Biochemist: The target is the thiamine biosynthesis protein ThiS from Thermodesulfobacteriota: MVIVNFRLSEIGRVVISLNDPEKWETLVQRCAARSAIELGTILAVRRGRLLQGDDLVADGDEIEVFPALSGG

The starting minibinder is: QSKKDLTKAFKELKKLMEKNSSKYEKMSKKEARKEMKKVIKNFVENQPVFSGMSKKKRDMLIENLVEMFIVFGNLPEEELLEIMLQSLLLGQQ

Structure prediction before any mutation:
């Protein structure tokens, strides 16, 4: 299972099973769509490293998501 | 120059949070979060590098930093600093 923790968000913790590795940008869009919550700009962290949109996510991953600070 | 100033400020904050870490470990999670927020709020409000921020952005920064220390407090300094920096830099566009 993949665990996605949306910190400081009403989405909260999402658990997803993947049959095959999937791009982060695809997975995060599915999570947002299911919740009907607009994410805005975010950063994602896996094992202490920033996750990029084209990085692959697989079962066993745990991802921490934070809002990026937008505007002024 | 402002990235260098941000890095310096976040290094100082990390040292401050490490100094208080044993205190927070003895508290309930709710109490620790409240005390961490008080310390982080005071730090952010007294750092010149943040003085140009709107109140809304500064309040969001404080909330992010509290959560990041809870989730990532045990990471190596360089990794934690990069996460904190990117939370600001990605939002600037």
């Amino acid at each position: 299972m993949v665990i996605v923790n949306f910190r400081l968000s009403e989405i909260g913790r999402v658990v997803i099973s993947l049959n095959d590795p999937e791009k982060w940008e695809t997975l995060v869009q599915r999570c947002a769509a299911r919740s009907a919550i607009e994410l805005g700009t975010i950063l994602a962290v896996r094992r202490g490293r920033l996750l990029q949109g084209d990085d692959l996510v697989a079962d066993g991953d745990e991802i921490e998501v934070f809002p990026a600070l937008s505007g002024g | 120059q402002s990235k260098k100033d941000l890095t310096k400020a976040f290094k100082e904050l990390k040292k401050l949070m490490e100094k208080n870490s044993s205190k927070y470990e003895k508290m309930s999670k709710k109490e620790a979060r409240k005390e961490m927020k008080k310390v982080i709020k005071n730090f952010v409000e007294n750092q010149p590098v943040f003085s140009g921020m709107s109140k809304k952005k500064r309040d969001m920064l404080i909330e992010n930093l509290v959560e990041m220390f809870i989730v990532f407090g045990n990471l190596p300094e360089e990794e934690l600093l990069e996460i904190m920096l990117q939370s600001l830099l990605l939002g600037q566009q």

Structural biologist: All the structures and binding effects we discuss are computed predictions, not laboratory measurements.

Biochemist: What happens in the first step, with E79D and L88N in the binder's fourth helix?

Structural biologist: Glu79 grazes target Gly48 and Arg49, while Leu88 packs against target Leu69. The variant ranks far worse, with no reliable binding pose. Losing a hydrophobic partner for Leu69 is a plausible cause, though both substitutions could contribute.

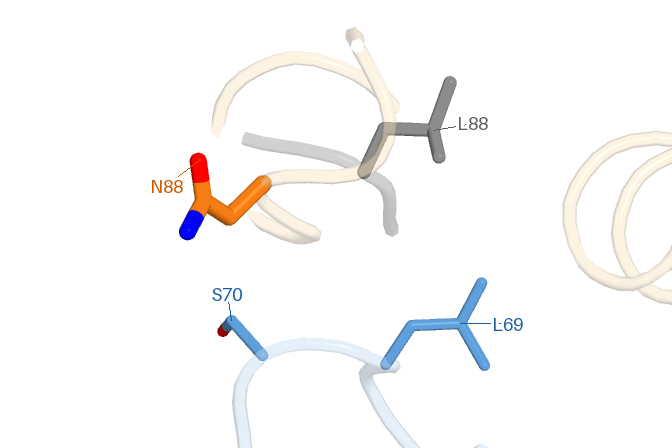
L88N near target Leu69 and Ser70, with the old side chain gray, the new one orange and target residues blue. Throughout, dashed lines are the polar contacts of just the one model drawn; the text counts only contacts that most of the models share.

Biochemist: And M60E with F72L, in the third helix?

Structural biologist: Met60 rests on target Leu69, and Phe72 on target Val45, Glu64 and Phe66. Predicted affinity is essentially unchanged. Glu60 only brushes Leu69, but Leu72 keeps Val45 and Phe66, so a smaller hydrophobic residue seems adequate there. The baseline remains the starting design.

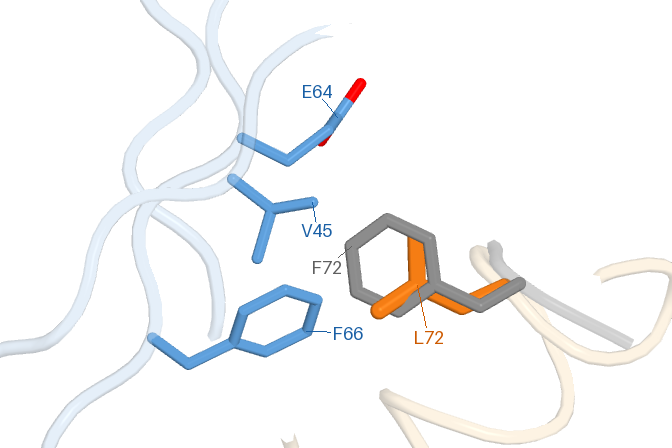
F72L with target Val45, Glu64 and Phe66.

Biochemist: What about E82M and S87D?

Structural biologist: Glu82 skims target Leu50. Ser87 sits against target Leu43 and forms a backbone-to-backbone hydrogen bond with target Leu69. This pair ranks far worse and yields no dependable pose. I suspect the cost of burying aspartate's charge beside Leu43.

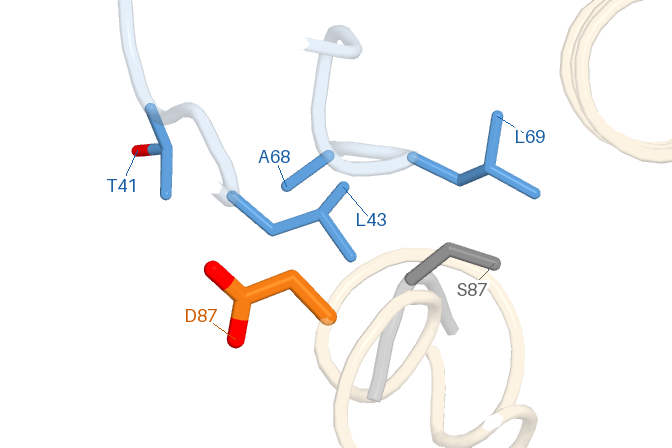
S87D laid onto the baseline pose, with target Thr41, Leu43, Ala68 and Leu69.

Biochemist: How do E67L and L90M fare?

Structural biologist: Glu67 lies against target Arg7 and Phe66, forming a salt bridge with the arginine, and Leu90 contacts target Leu43. The substitutions are expected to reduce affinity sharply. Leu67 keeps both neighbours and adds target Leu8, but cannot pair with Arg7's charge, while Met90 makes only glancing contacts. Either loss may matter.

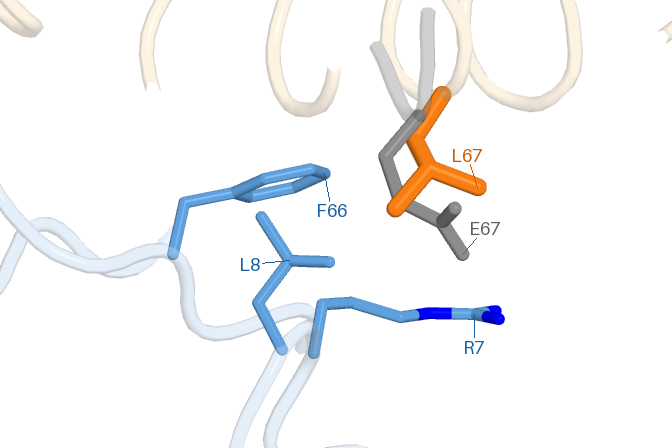
E67L with target Arg7, Leu8 and Phe66.

Biochemist: Suppose we make E79Q and L88E?

Structural biologist: These again replace the light touch on target Gly48 and Arg49 and the packing on target Leu69. The design ranks far worse. Gln79 has no steady contact, and although Glu88 still reaches Leu69, a carboxylate is probably a poor partner for leucine.

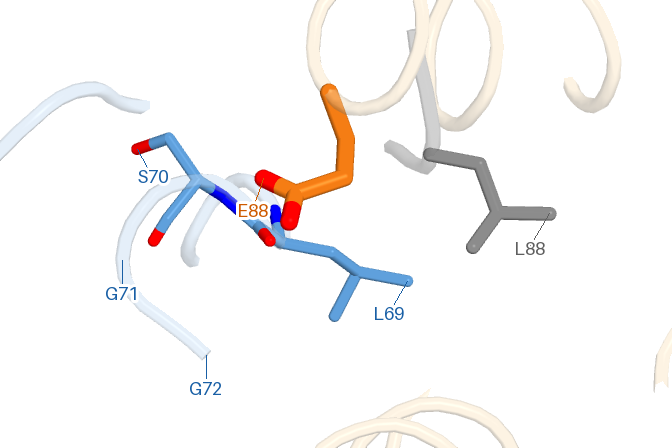
L88E with target Leu69, Ser70, Gly71 and Gly72, the old binder laid onto the new pose.

Biochemist: What do M60V and I83T do?

Structural biologist: Met60 covers target Leu69, and Ile83 meets target Val45. The ranking is much worse, and no trustworthy pose emerges. Threonine may be too small and polar for Val45, though valine's low helix propensity could also hurt.

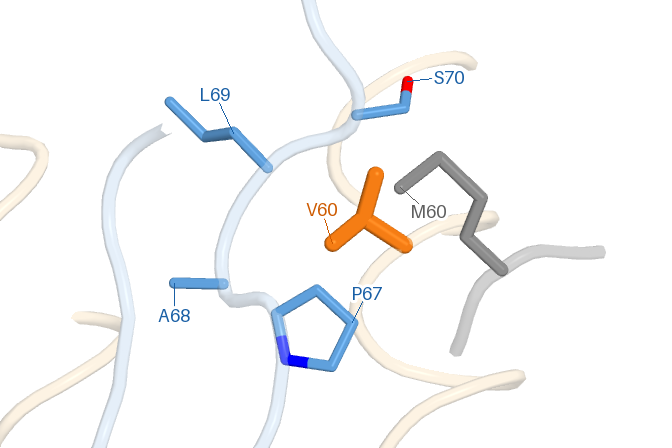
M60V with target Pro67, Ala68, Leu69 and Ser70.

Biochemist: And E67L with I83V?

Structural biologist: Glu67 supplies the salt bridge to target Arg7, and Ile83 the contact with target Val45. A large reduction in affinity is expected, with no credible pose. Both variants containing Leu67 do badly, which points toward the missing charge without clearing Val83.

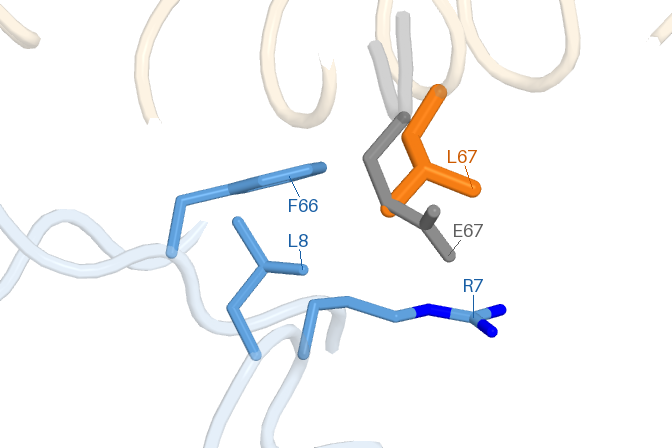
E67L beside target Arg7, Leu8 and Phe66.

Biochemist: What about reversing charges with E67K and E79R?

Structural biologist: Both glutamates lie near target arginines, Glu67 paired with Arg7 and Glu79 just grazing Arg49. This ranks far worse, and the binder cannot be placed reliably. Repulsion between like charges is a reasonable explanation.

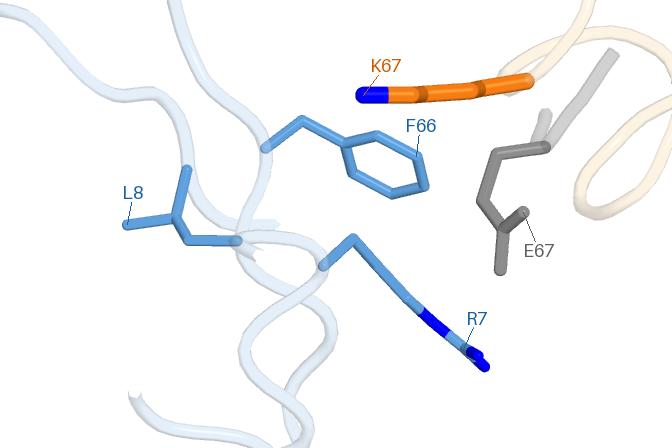
E67K with target Arg7, Leu8 and Phe66.

Biochemist: How about M60N and N64L?

Structural biologist: Met60 leans on target Leu69, and Asn64 hydrogen-bonds to the backbone of target Pro67. Together the substitutions are expected to enhance affinity greatly, and they enter the baseline. Leu64 nestles among target Leu8, Phe66, Pro67 and Leu69, while Asn60 hydrogen-bonds to the backbone of target Ser70. Binder Lys56 also gains target Gly72. Each new side chain seems better matched to its surroundings, but I cannot divide the credit.

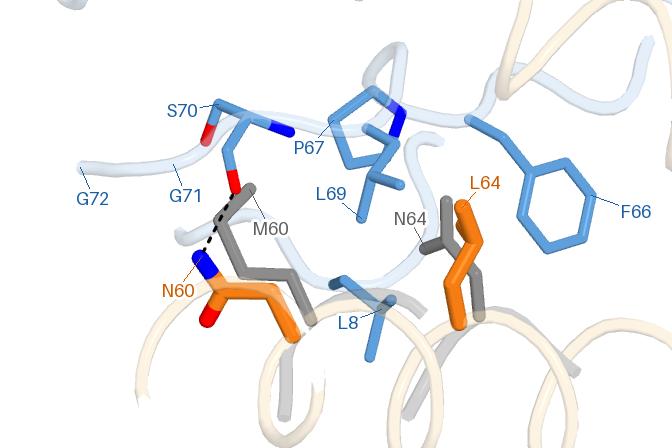
N64L and M60N with target Leu8, Phe66, Pro67 and Leu69 through Gly72.

Biochemist: From that baseline, what do E67D and G91F give?

Structural biologist: Glu67 now touches target Leu8 as well as Arg7 and Phe66, and Gly91 lies lightly against target Ala68 and Leu69. The result ranks far worse, without a reliable pose. Aspartate may be too short for the salt bridge, or phenylalanine too bulky for glycine's place.

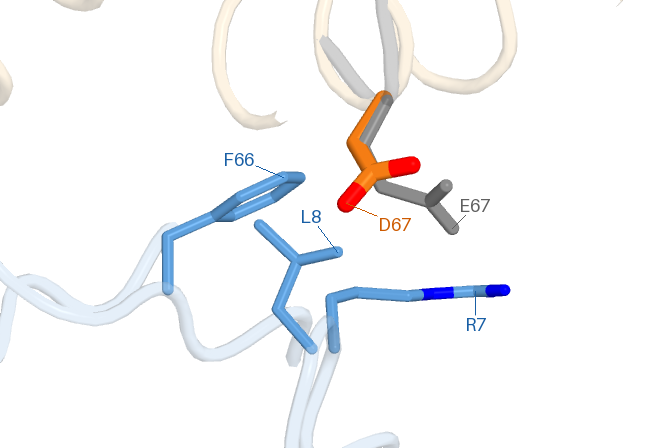
E67D laid onto the baseline pose, with target Arg7, Leu8 and Phe66.

Biochemist: And E63L with L90F?

Structural biologist: Glu63 hardly reaches target Leu8, and Leu90 now only skims target Thr41, Ile42, Leu43 and Ala68. The pair ranks worse. Phe90 settles against Leu43 and Leu63 remains peripheral, but Asn60 loses its hydrogen bond, and binder Lys56 and Lys57 lose target Gly72 and Gly71. Perhaps the ring shifts the binder away from that tail.

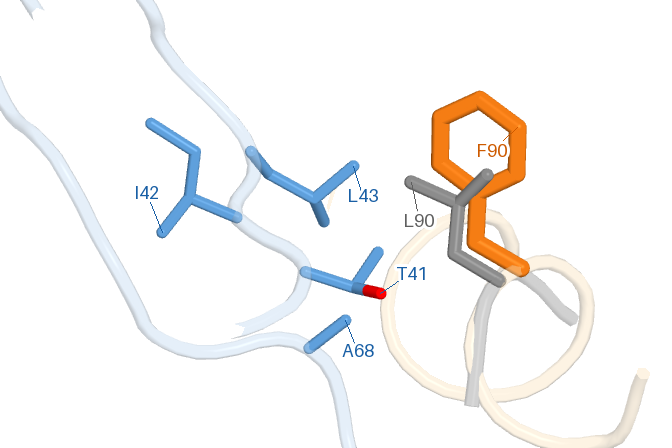
L90F with target Thr41, Ile42, Leu43 and Ala68.

Biochemist: What happens with K57F and V71R?

Structural biologist: Lys57 runs along target Leu69 and Gly71, and Val71 fits against target Arg7, Glu64 and Phe66. These substitutions are expected to reduce affinity substantially. Phe57 adds target Ser70. Arg71 forms a salt bridge with Glu64 but puts its charge close to Arg7, and Asn60's hydrogen bond disappears. The repulsion may outweigh the new pairing.

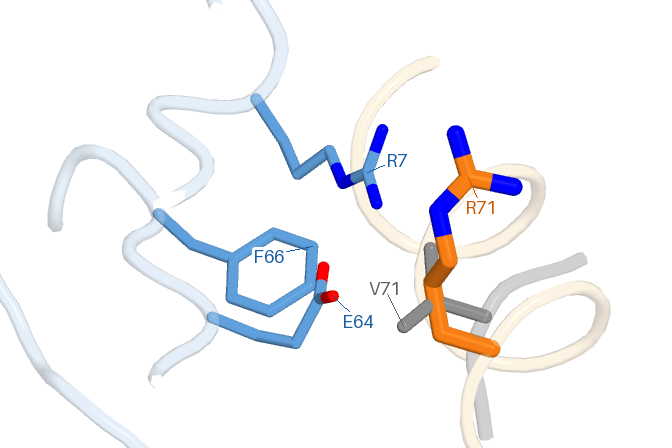
V71R with target Arg7, Glu64 and Phe66.

Biochemist: And K57Y with L64H?

Structural biologist: Lys57 has those same tail contacts, while Leu64 fills the patch formed by target Leu8, Phe66, Pro67 and Leu69. This one ranks worse. Tyr57 spreads along the tail, and His64 hydrogen-bonds to Pro67's backbone but gives up Phe66. As with the original asparagine, a hydrogen bond here seems worth less than hydrophobic packing.

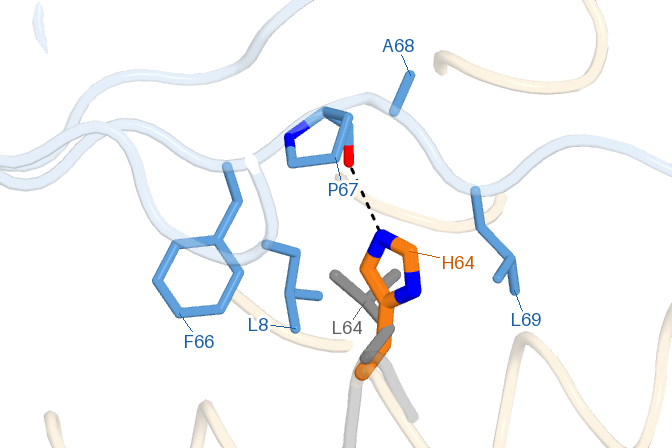
L64H with target Leu8 and Phe66 through Leu69.

Biochemist: What do M53F and S87A give?

Structural biologist: Met53, in a loop, just brushes target Leu69. Ser87 contacts target Leu43 and bonds to Leu69 through the backbone. The pair is expected to enhance affinity and is carried forward. Phe53 packs against Leu69, Ala87 keeps both of serine's interactions, and Asn60 gains another hydrogen bond to target Ser70. Fuller coverage of Leu69 or shedding a hydroxyl beside Leu43 could explain it.

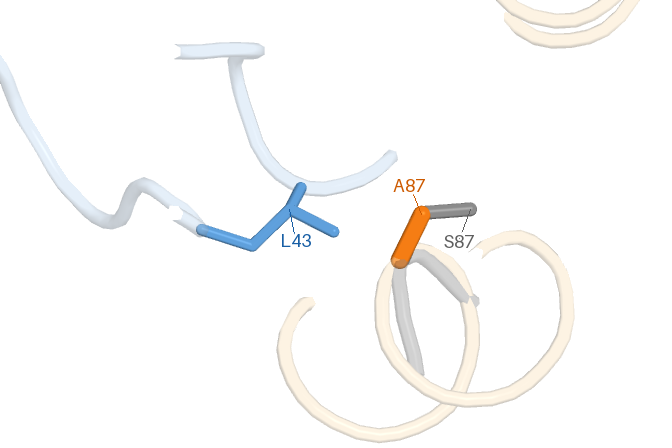
S87A with target Leu43.

Biochemist: How about E67D with G91A?

Structural biologist: Glu67 still pairs with target Arg7, and Gly91 grazes target Ala68 and Leu69. The variant ranks far worse and has no convincing pose. With only a methyl added at 91, suspicion of the shorter acid grows, although that position might require glycine.

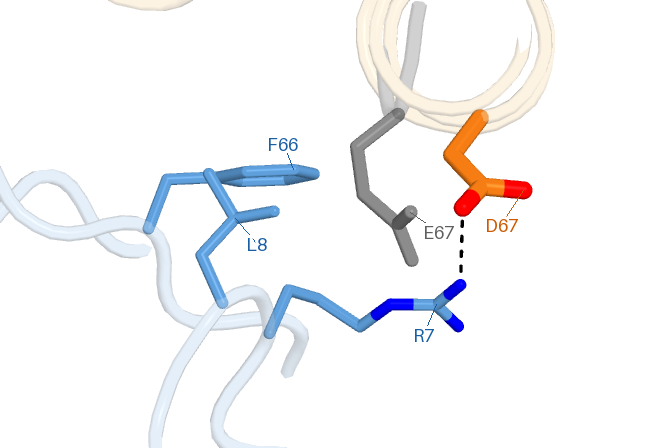
E67D with target Arg7, Leu8 and Phe66.

Biochemist: And K57M with E79N?

Structural biologist: Lys57 contacts target Leu69 and Gly71, and Glu79 now rests on target Gly48. The ranking is about the same, so the baseline stays. Met57 adds target Ser70 and Asn79 hydrogen-bonds to Gly48's backbone, while Asn60 loses its extra bond. The apparent tolerance at 79 suggests Leu88 mattered more in the earlier pairs.

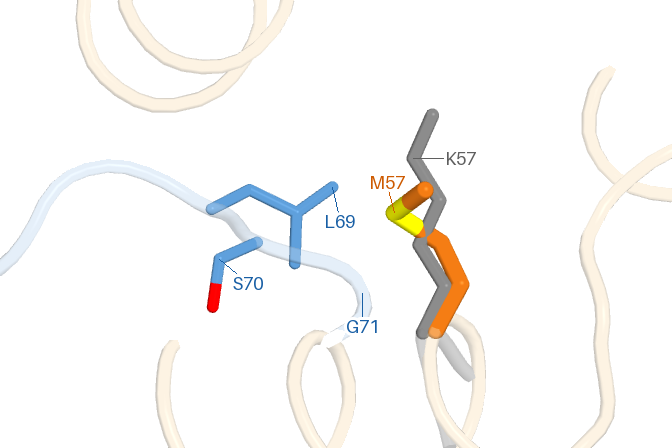
K57M with target Leu69, Ser70 and Gly71.

Biochemist: What if N60M and A87S restore two original residues?

Structural biologist: Asn60 hydrogen-bonds to target Ser70, and Ala87 sits against target Leu43. Reverting them is expected to reduce affinity. Ser87 keeps alanine's contacts, whereas Met60 trades the hydrogen bonds for packing on target Pro67 and Leu69, and Lys56 leaves the terminal glycines. A looser hold on the tail may be responsible, though the restored hydroxyl could contribute.

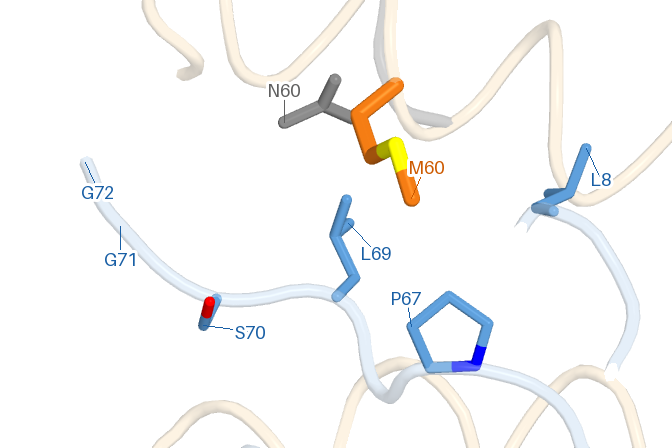
N60M with target Leu8, Pro67 and Leu69 through Gly72.

Biochemist: What about L64I and E82S?

Structural biologist: Leu64 here contacts target Phe66, Pro67 and Leu69, and Glu82 skims target Leu50. Predicted affinity holds about level, and neither substitution is kept. Ile64 exchanges Phe66 for target Leu8, and Ser82 stays marginal. Either aliphatic shape apparently serves at 64.

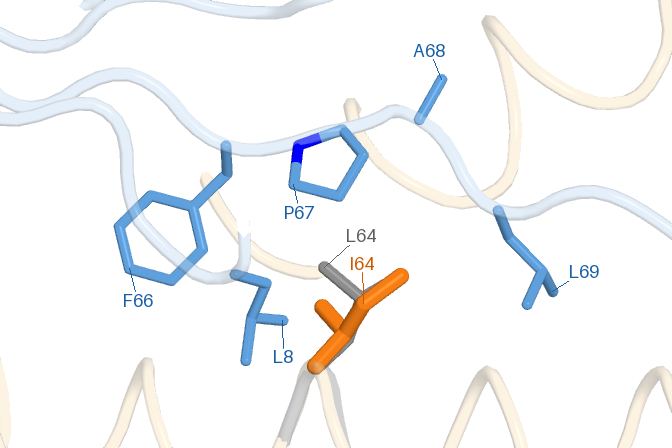
L64I with target Leu8 and Phe66 through Leu69.

Biochemist: And L61K with E67T?

Structural biologist: Leu61 presses against target Leu69, and Glu67 holds the salt bridge to target Arg7. The design ranks far worse. Lys61 finds no stable contact, Thr67 touches Arg7 and Phe66 without the charge pairing, and Phe53 slips off Leu69. Two useful interactions probably go at once.

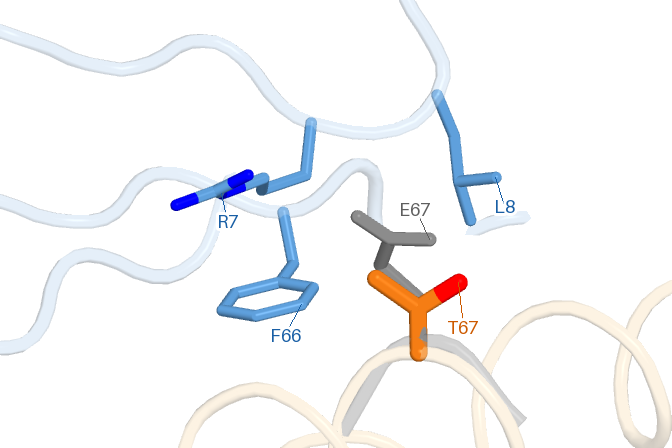
E67T with target Arg7, Leu8 and Phe66.

Biochemist: Which design is best overall?

Structural biologist: The one carrying M53F, M60N, N64L and S87A, which ranks far better than the start and has a confidently predicted interface: QSKKDLTKAFKELKKLMEKNSSKYEKMSKKEARKEMKKVIKNFVENQPVFSGFSKKKRDNLIELLVEMFIVFGNLPEEELLEIMLQALLLGQQ

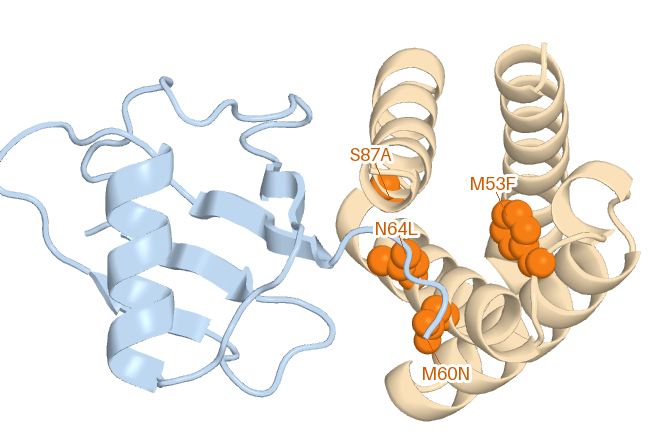
The final complex, with the target pale blue, the binder pale orange and side chains differing from the start as orange spheres.

Biochemist: So what does this target want from a binder?

Structural biologist: The predictions favor hydrophobic coverage of target Leu69 by binder Phe53, Leu61, Leu88 and a leucine or isoleucine at 64. Binder Met68, Val71, Phe72 and Ile83 cover the strand surface formed by target Leu43, Val45 and Phe66, with leucine apparently acceptable at 72. Small, nonpolar Ala87 fits beside Leu43 while its backbone bonds to Leu69.

The favored polar anchors are binder Asn60, bonding to target Ser70, and Glu67, pairing with target Arg7. Every variant replacing Glu67 ranks far worse, even with aspartate. Binder positions 57, 79 and 82 look more forgiving.

The predictions argue against positive charge near Arg7, polar residues at 61, 64 or 88, an acid at 87 and smaller side chains at 83. Because the substitutions come in pairs, each of these single-position preferences remains an inference.